# Antibody Fv substitutions against a bacterial DUF4911 domain-containing protein

Target (residues cited without a prefix): MEKTKRFIMSREGIGFFKAILESYEEVALLTVLDGKRGDIQVIFPVCFEETVDGIIADMARFGIAFQEVADV

Starting Fv (heavy chain H: and light chain L:, each numbered sequentially): VH: QVQLQQSGAELVKPGASVKISCKASGYTLTDYDMNWVKQRPGKGLEWIGQILRVFDFVNYNGKFKGKATLTADKSSSTAYMQFSSLTSEDSAVYFCARPTERSPYAMDYWGQGTTLTVSS VL: DIQMTQTTSSLSASLGDRVSISCRASQDINKRLNWYQQKPDGTVKLLIHYASNLASGVPSRFSGSGFGTDYSLTITNLEQEDIATYFCQQYGYEADTFGAGTKLEIK

Predicted starting complex, target first:
Amino acid sequence: MEKTKRFIMSREGIGFFKAILESYEEVALLTVLDGKRGDIQVIFPVCFEETVDGIIADMARFGIAFQEVADV
Amino acid sequence: QVQLQQSGAELVKPGASVKISCKASGYTLTDYDMNWVKQRPGKGLEWIGQILRVFDFVNYNGKFKGKATLTADKSSSTAYMQFSSLTSEDSAVYFCARPTERSPYAMDYWGQGTTLTVSS
Amino acid sequence: DIQMTQTTSSLSASLGDRVSISCRASQDINKRLNWYQQKPDGTVKLLIHYASNLASGVPSRFSGSGFGTDYSLTITNLEQEDIATYFCQQYGYEADTFGAGTKLEIK
Repeated sequence: MEKTKRFIMSREGIGFFKAILESYEEVALLTVLDGKRGDIQVIFPVCFEETVDGIIADMARFGIAFQEVADV
Repeated sequence: QVQLQQSGAELVKPGASVKISCKASGYTLTDYDMNWVKQRPGKGLEWIGQILRVFDFVNYNGKFKGKATLTADKSSSTAYMQFSSLTSEDSAVYFCARPTERSPYAMDYWGQGTTLTVSS
Repeated sequence: DIQMTQTTSSLSASLGDRVSISCRASQDINKRLNWYQQKPDGTVKLLIHYASNLASGVPSRFSGSGFGTDYSLTITNLEQEDIATYFCQQYGYEADTFGAGTKLEIK
């Protein structure tokens, strides 16, 4: 079973998020839905939810501006 | 088997600097984040910060920013924490701790602790 | 910073008992909470991560629960080796913070 989270974030934030996600071998897939708006989607197995949530916490601690938006 | 071996006890004077080491064995140092924790008697535990497995990224507790510096040396499999401008408030036991593979903040393996005493 | 309160500083129980240790956060921490055991010799062991996930090698008589601001660690069939101090830890905000600890004694 997979979960999806969707965010609006800066290009710098996308780069940081991608770098951290990639350090956790295949824990999630990041897809850029609209690069001009910073609209991204992160897809991950439910068993990696704790890991992905921890990386989101890293984003906040580094002061990266982002907003989680509703997933449809 | 995973083991974190910390450097020995330190006795230093106020104003000095100290560098505490944490040698990792049983895994590749750069595959996991490394955390540092302070424990004073009767004061509980304080998180100092972490150096992420992506070495360009270090999170500090704001209370310790500018006081502590976290680094790691892949070739020696050793993480370091350096303190500057020591005061008696820095006297404590300091731990390095490694997270689990799936939980970046759940510290699964801890070093034995390093006692730092700052005495005038 | 988020304050973590463990209202019980010391707890005394008998072998075989069931005990619960409480931890309350000053704001919603969204299950970003771990439990640790510190033995009298100072060694630290992770028990529970992400509020309710049992860490590898930890007996199933340990369990964690909670959401929002209120969390607990439950130990069933209390054994002599459970003499320790138990700390909760929240993470993922400005800084990790720990509860002051609950010391468990076996009478």

Every structure and effect described here was predicted by computer, and none was measured in the lab.

## L:Y91W

L:Tyr91, in CDR-L3, only grazed Glu50 and Arg61. Replacing it with tryptophan greatly improved predicted binding, and this mutant became the running best. L:Trp91 lay against Glu50, Asp53 and Gly54, and its backbone hydrogen-bonded to Arg61. The larger ring probably reached a helix surface that tyrosine could not cover, where Gly54, having no side chain, left room for a flat group.

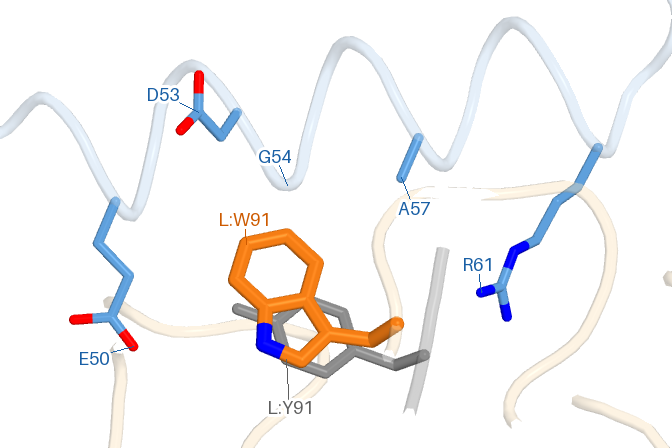
L:Y91W near Glu50, Asp53, Gly54, Ala57 and Arg61, with the old side chain gray, the new one orange and target residues blue. Here and below, any dashes link polar atoms that lie close in one sampled model; only those that persist from model to model count as bonds in the text.

## H:F55L + H:Y105S

H:Phe55 in CDR-H2 rested on Ala19, while H:Tyr105 in CDR-H3 covered Gly54, Ala57, Asp58 and Arg61 and hydrogen-bonded to Asp58. Predicted binding was essentially unchanged, and the running best stayed. The leucine made no lasting contact and the serine only brushed the helix. New hydrogen bonds from H:Gln50 to Arg61 and from H:Asn59 to the Asp58 backbone may have offset the losses.

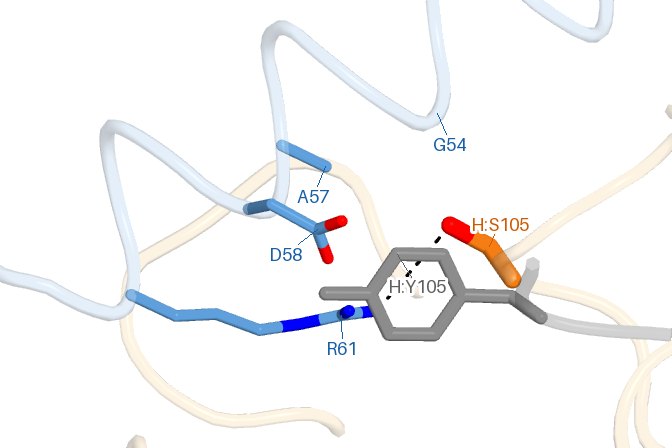
H:Y105S with Gly54, Ala57, Asp58 and Arg61.

## H:Y105S + L:W91Y

This mutant changed both rings that sat on Gly54: H:Tyr105, which also bonded to Asp58, and L:Trp91, which also touched Glu50 and Asp53. Computed binding went down. Neither replacement made more than glancing contact. Since H:Y105S had been tolerated in the previous pair, losing the tryptophan was the likelier cause.

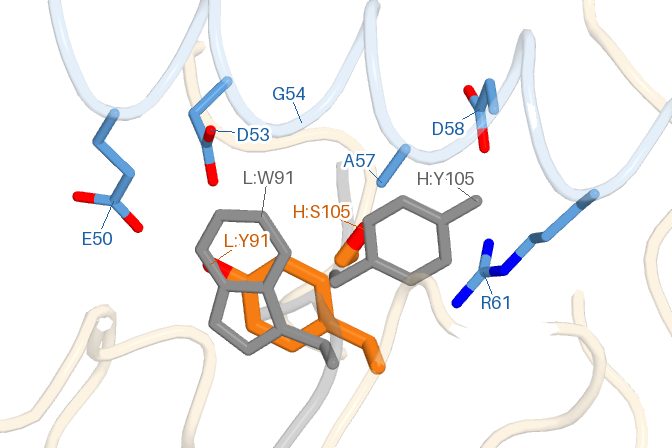
H:Y105S + L:W91Y with Glu50, Asp53, Gly54, Ala57, Asp58 and Arg61.

## H:A106Y

H:Ala106 in CDR-H3 lay just within reach of Glu50. With tyrosine there, the predicted effect was strongly negative. The complex could not be modelled with confidence, so no contacts explained the result. A bulky ring may simply not have fitted in this part of the loop.

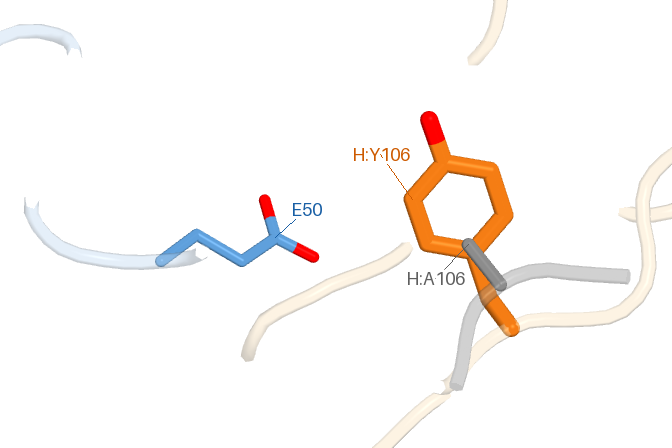
H:A106Y with Glu50.

## H:N59G + L:Y50R

H:Asn59 in CDR-H2 leaned on Arg61. L:Tyr50 in CDR-L2 lay across Glu49, Glu50 and Asp53, hydrogen-bonding to the last. The mutant was expected to be a much weaker binder. The glycine lost Arg61 and scarcely reached Phe62, while the arginine kept Glu50 and formed a salt bridge with Asp53 but lost Glu49. Reduced packing at either site could have been responsible.

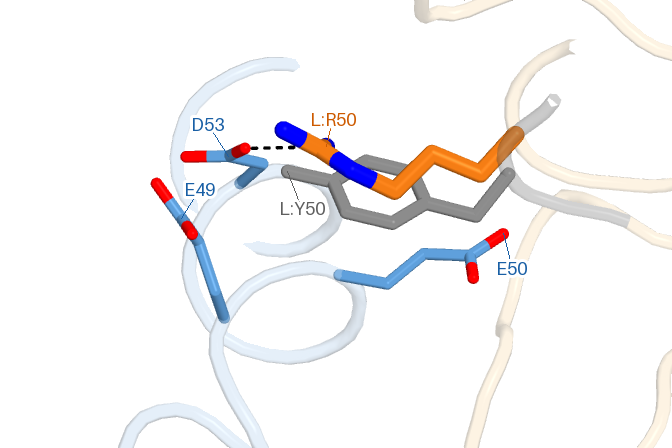
L:Y50R with Glu49, Glu50 and Asp53.

## L:D96Y

L:Asp96 in CDR-L3 formed a salt bridge with Arg61. Substituting tyrosine reduced predicted binding. The ring lay against Arg61 but could not balance its charge, and CDR-H3 lost contacts with Phe48, Gly54 and Ala57 while gaining one with Thr51. Arg61 appeared to prefer an acidic partner here.

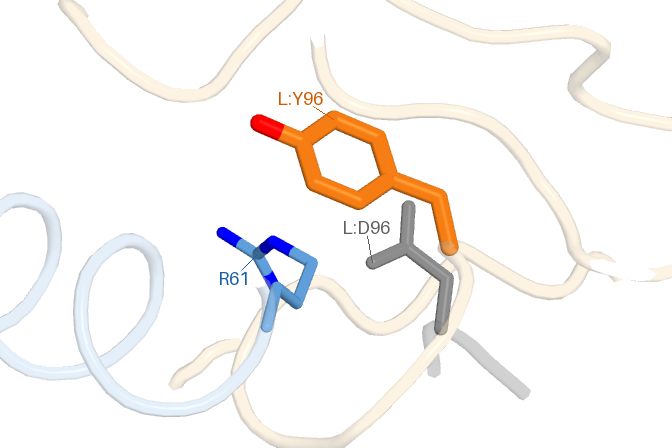
L:D96Y with Arg61.

## L:W91F

Phenylalanine replaced L:Trp91, which spanned Glu50, Asp53 and Gly54 and bonded to Arg61 through its backbone. Computed binding fell sharply. L:Phe91 retained only the Gly54 contact. Together with the tyrosine result, this suggested that a single aromatic ring was too small for the site.

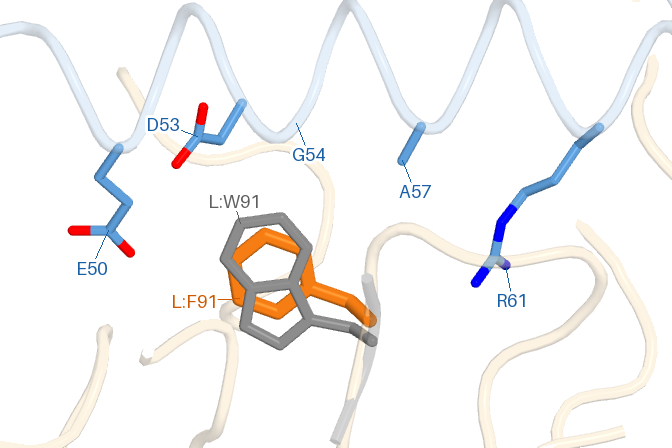
L:W91F with Glu50, Asp53, Gly54, Ala57 and Arg61.

## L:Y50R

This substitution was next made alone, removing the tyrosine that covered Glu49, Glu50 and Asp53. The predicted effect was negative, though less so than with H:N59G, which implied that the glycine had added a cost of its own. The arginine again paired with Asp53 and lost Glu49, and L:Arg32 no longer packed against Asp53. Even on this acidic patch, a flat ring with a hydroxyl seemed to be worth more than an extra positive charge.

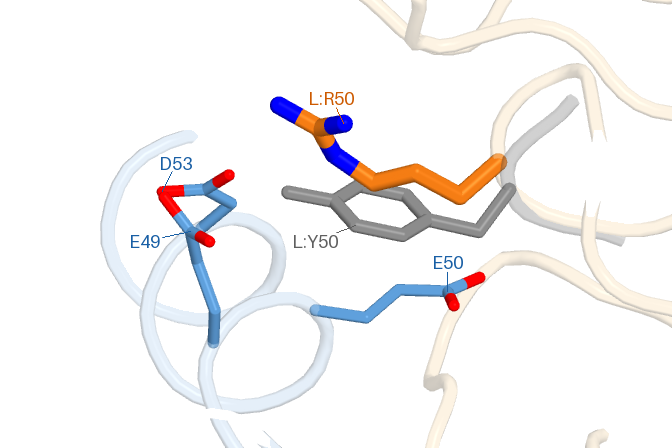
L:Y50R with Glu49, Glu50 and Asp53.

## L:W91D

Aspartate took the place of L:Trp91 over Glu50, Asp53 and Gly54. Predicted binding was greatly reduced, and no reliable binding geometry emerged. The substitution removed the large ring and put a negative charge near two acidic target residues, and both changes plausibly hurt.

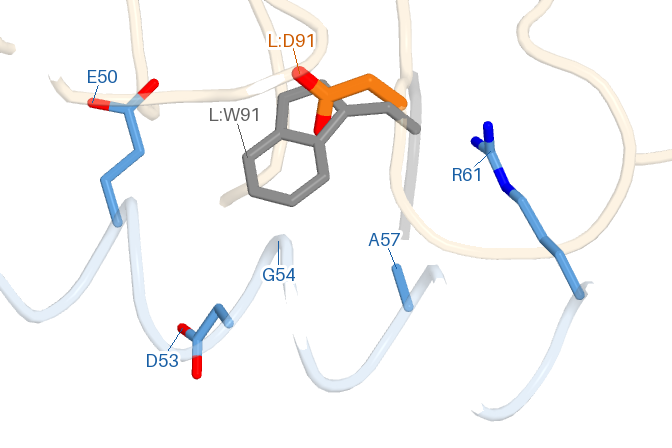
L:W91D with Glu50, Asp53, Gly54, Ala57 and Arg61.

## H:S103K + L:W91I

H:Ser103 in CDR-H3 touched and hydrogen-bonded to Glu50, which L:Trp91 also contacted along with Asp53 and Gly54. The pair was expected to bind far more weakly. Its placement on the target was too uncertain to read contacts from. Given the other results at L:91, losing the tryptophan could have been enough, so the lysine could not be judged separately.

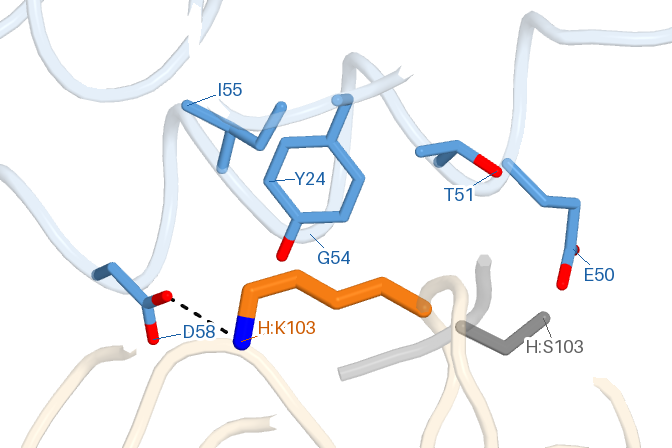
H:S103K with Tyr24, Glu50, Thr51, Gly54, Ile55 and Asp58.

## H:S103A + H:Y105H

H:Ser103 hydrogen-bonded to Glu50, and H:Tyr105 to Asp58 while also covering Gly54, Ala57 and Arg61. Computed binding went up, and the mutant became the running best, carrying both substitutions forward with L:Y91W.

H:Ala103 still touched Glu50, without the hydrogen bond. H:His105 stayed on Gly54 and hydrogen-bonded to its backbone, to Asp58 and to Arg61. Histidine can both donate and accept hydrogen bonds, which may have suited this mix of acidic and basic neighbours. Neither substitution was tested alone, so the gain belonged to the pair.

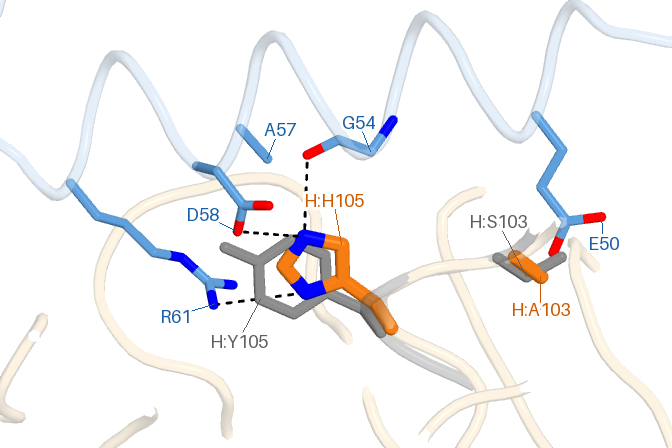
H:S103A + H:Y105H with Glu50, Gly54, Ala57, Asp58 and Arg61.

## H:E101K + H:P104I

In CDR-H3, H:Glu101 skimmed Tyr24 and H:Pro104 sat on Thr51 and Gly54. The predicted effect was about neutral, and the pair was not kept. The lysine remained as peripheral as the glutamate, which may be why reversing the charge seemed to matter little. The isoleucine kept Gly54 and traded Thr51 for Tyr24 and Ile55, apparently an even exchange.

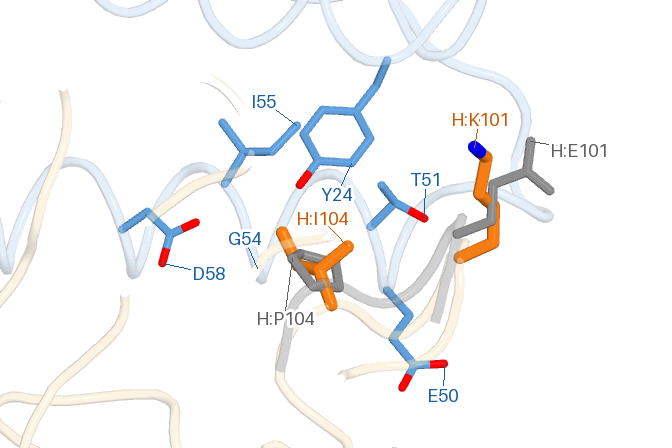
H:E101K + H:P104I with Tyr24, Glu50, Thr51, Gly54, Ile55 and Asp58.

## H:F55W + H:R102S

H:Phe55 contacted Ala19, while H:Arg102 in CDR-H3 lay against Phe48 and hydrogen-bonded to Thr51 through its backbone. Computed binding held roughly steady, leaving the running best in place. The tryptophan hardly met Ala19, and the serine lost Phe48 but kept the bond to Thr51. That bond needed no particular side chain, which could explain the tolerance.

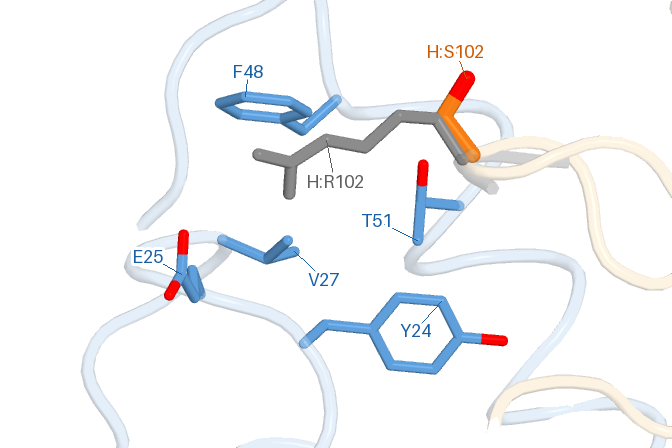
H:R102S with Tyr24, Glu25, Val27, Phe48 and Thr51.

## H:R53T + H:R102L

H:Arg53 in CDR-H2 packed against Ser23 and Tyr24 and hydrogen-bonded to both the side chain and backbone of Ser23. H:Arg102 contacted Phe48 and Thr51. This mutant was expected to be a weaker binder. The leucine preserved both contacts, whereas the threonine made no stable contact, and neighbouring CDR-H2 residues lost Ala19 and Ile20. Losing the long reach of H:Arg53 was the more probable cause, although it was not isolated.

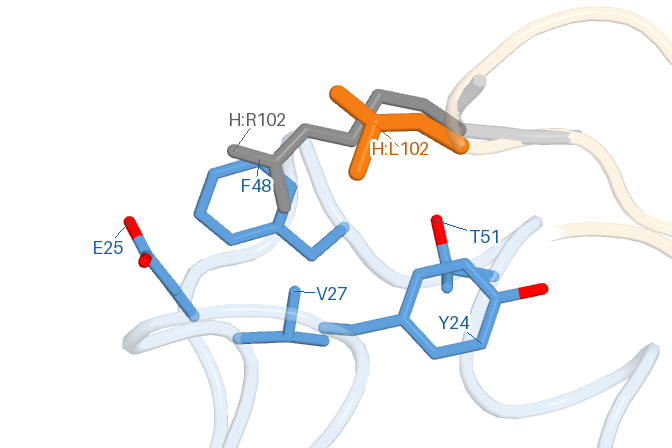
H:R102L with Tyr24, Glu25, Val27, Phe48 and Thr51.

## H:P99A + H:R102Y

H:Pro99 in CDR-H3 had no persistent target contact, and H:Arg102 touched Phe48 and Thr51. Predicted binding was about the same, so neither substitution was kept. The alanine also stayed clear of the target. The tyrosine kept both contacts and added Tyr24 and Val27, but H:Arg53 lost its bond to the Ser23 backbone as CDR-H2 contacts shifted. These changes may have cancelled out.

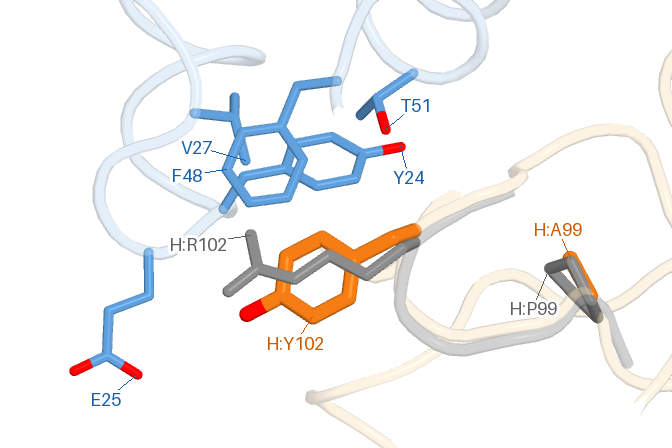
H:P99A + H:R102Y with Tyr24, Glu25, Val27, Phe48 and Thr51.

## L:Y91W + H:S103A + H:Y105H

The best design overall carried these three substitutions. Its interface was modelled with confidence, and its predicted binding was far better than that of the starting Fv.

Final Fv: VH: QVQLQQSGAELVKPGASVKISCKASGYTLTDYDMNWVKQRPGKGLEWIGQILRVFDFVNYNGKFKGKATLTADKSSSTAYMQFSSLTSEDSAVYFCARPTERAPHAMDYWGQGTTLTVSS VL: DIQMTQTTSSLSASLGDRVSISCRASQDINKRLNWYQQKPDGTVKLLIHYASNLASGVPSRFSGSGFGTDYSLTITNLEQEDIATYFCQQWGYEADTFGAGTKLEIK

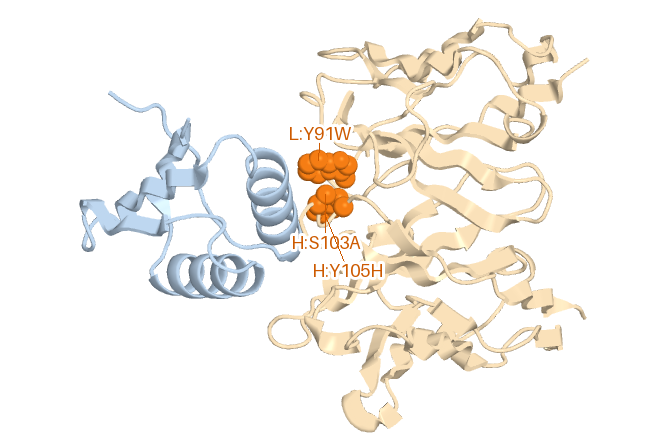
The final complex, with the target pale blue, the binder pale orange and side chains that differ from the start as orange spheres.

## What the target wanted from a binder

The predictions favored broad coverage of the helix face from Glu50 to Arg61. The clearest preference was for tryptophan at L:91, over Asp53 and Gly54. They also favored tyrosine at L:50 against the acidic patch, aspartate at L:96 opposite Arg61, and the pairing of a small H:Ala103 with a hydrogen-bonding H:His105. Less directly, they supported keeping H:Arg53 on Ser23 and H:Asn59 on Arg61. H:Val54 and H:Phe57 supplied hydrophobic contacts with Ala19, Ile20, Phe16 and Phe62, but were never varied.

H:55, H:99, H:101, H:102 and H:104 appeared tolerant, though each was changed only in pairs. The predictions argued against smaller residues at L:91, a bulky ring at H:106, arginine at L:50, and giving up the salt bridge to Arg61.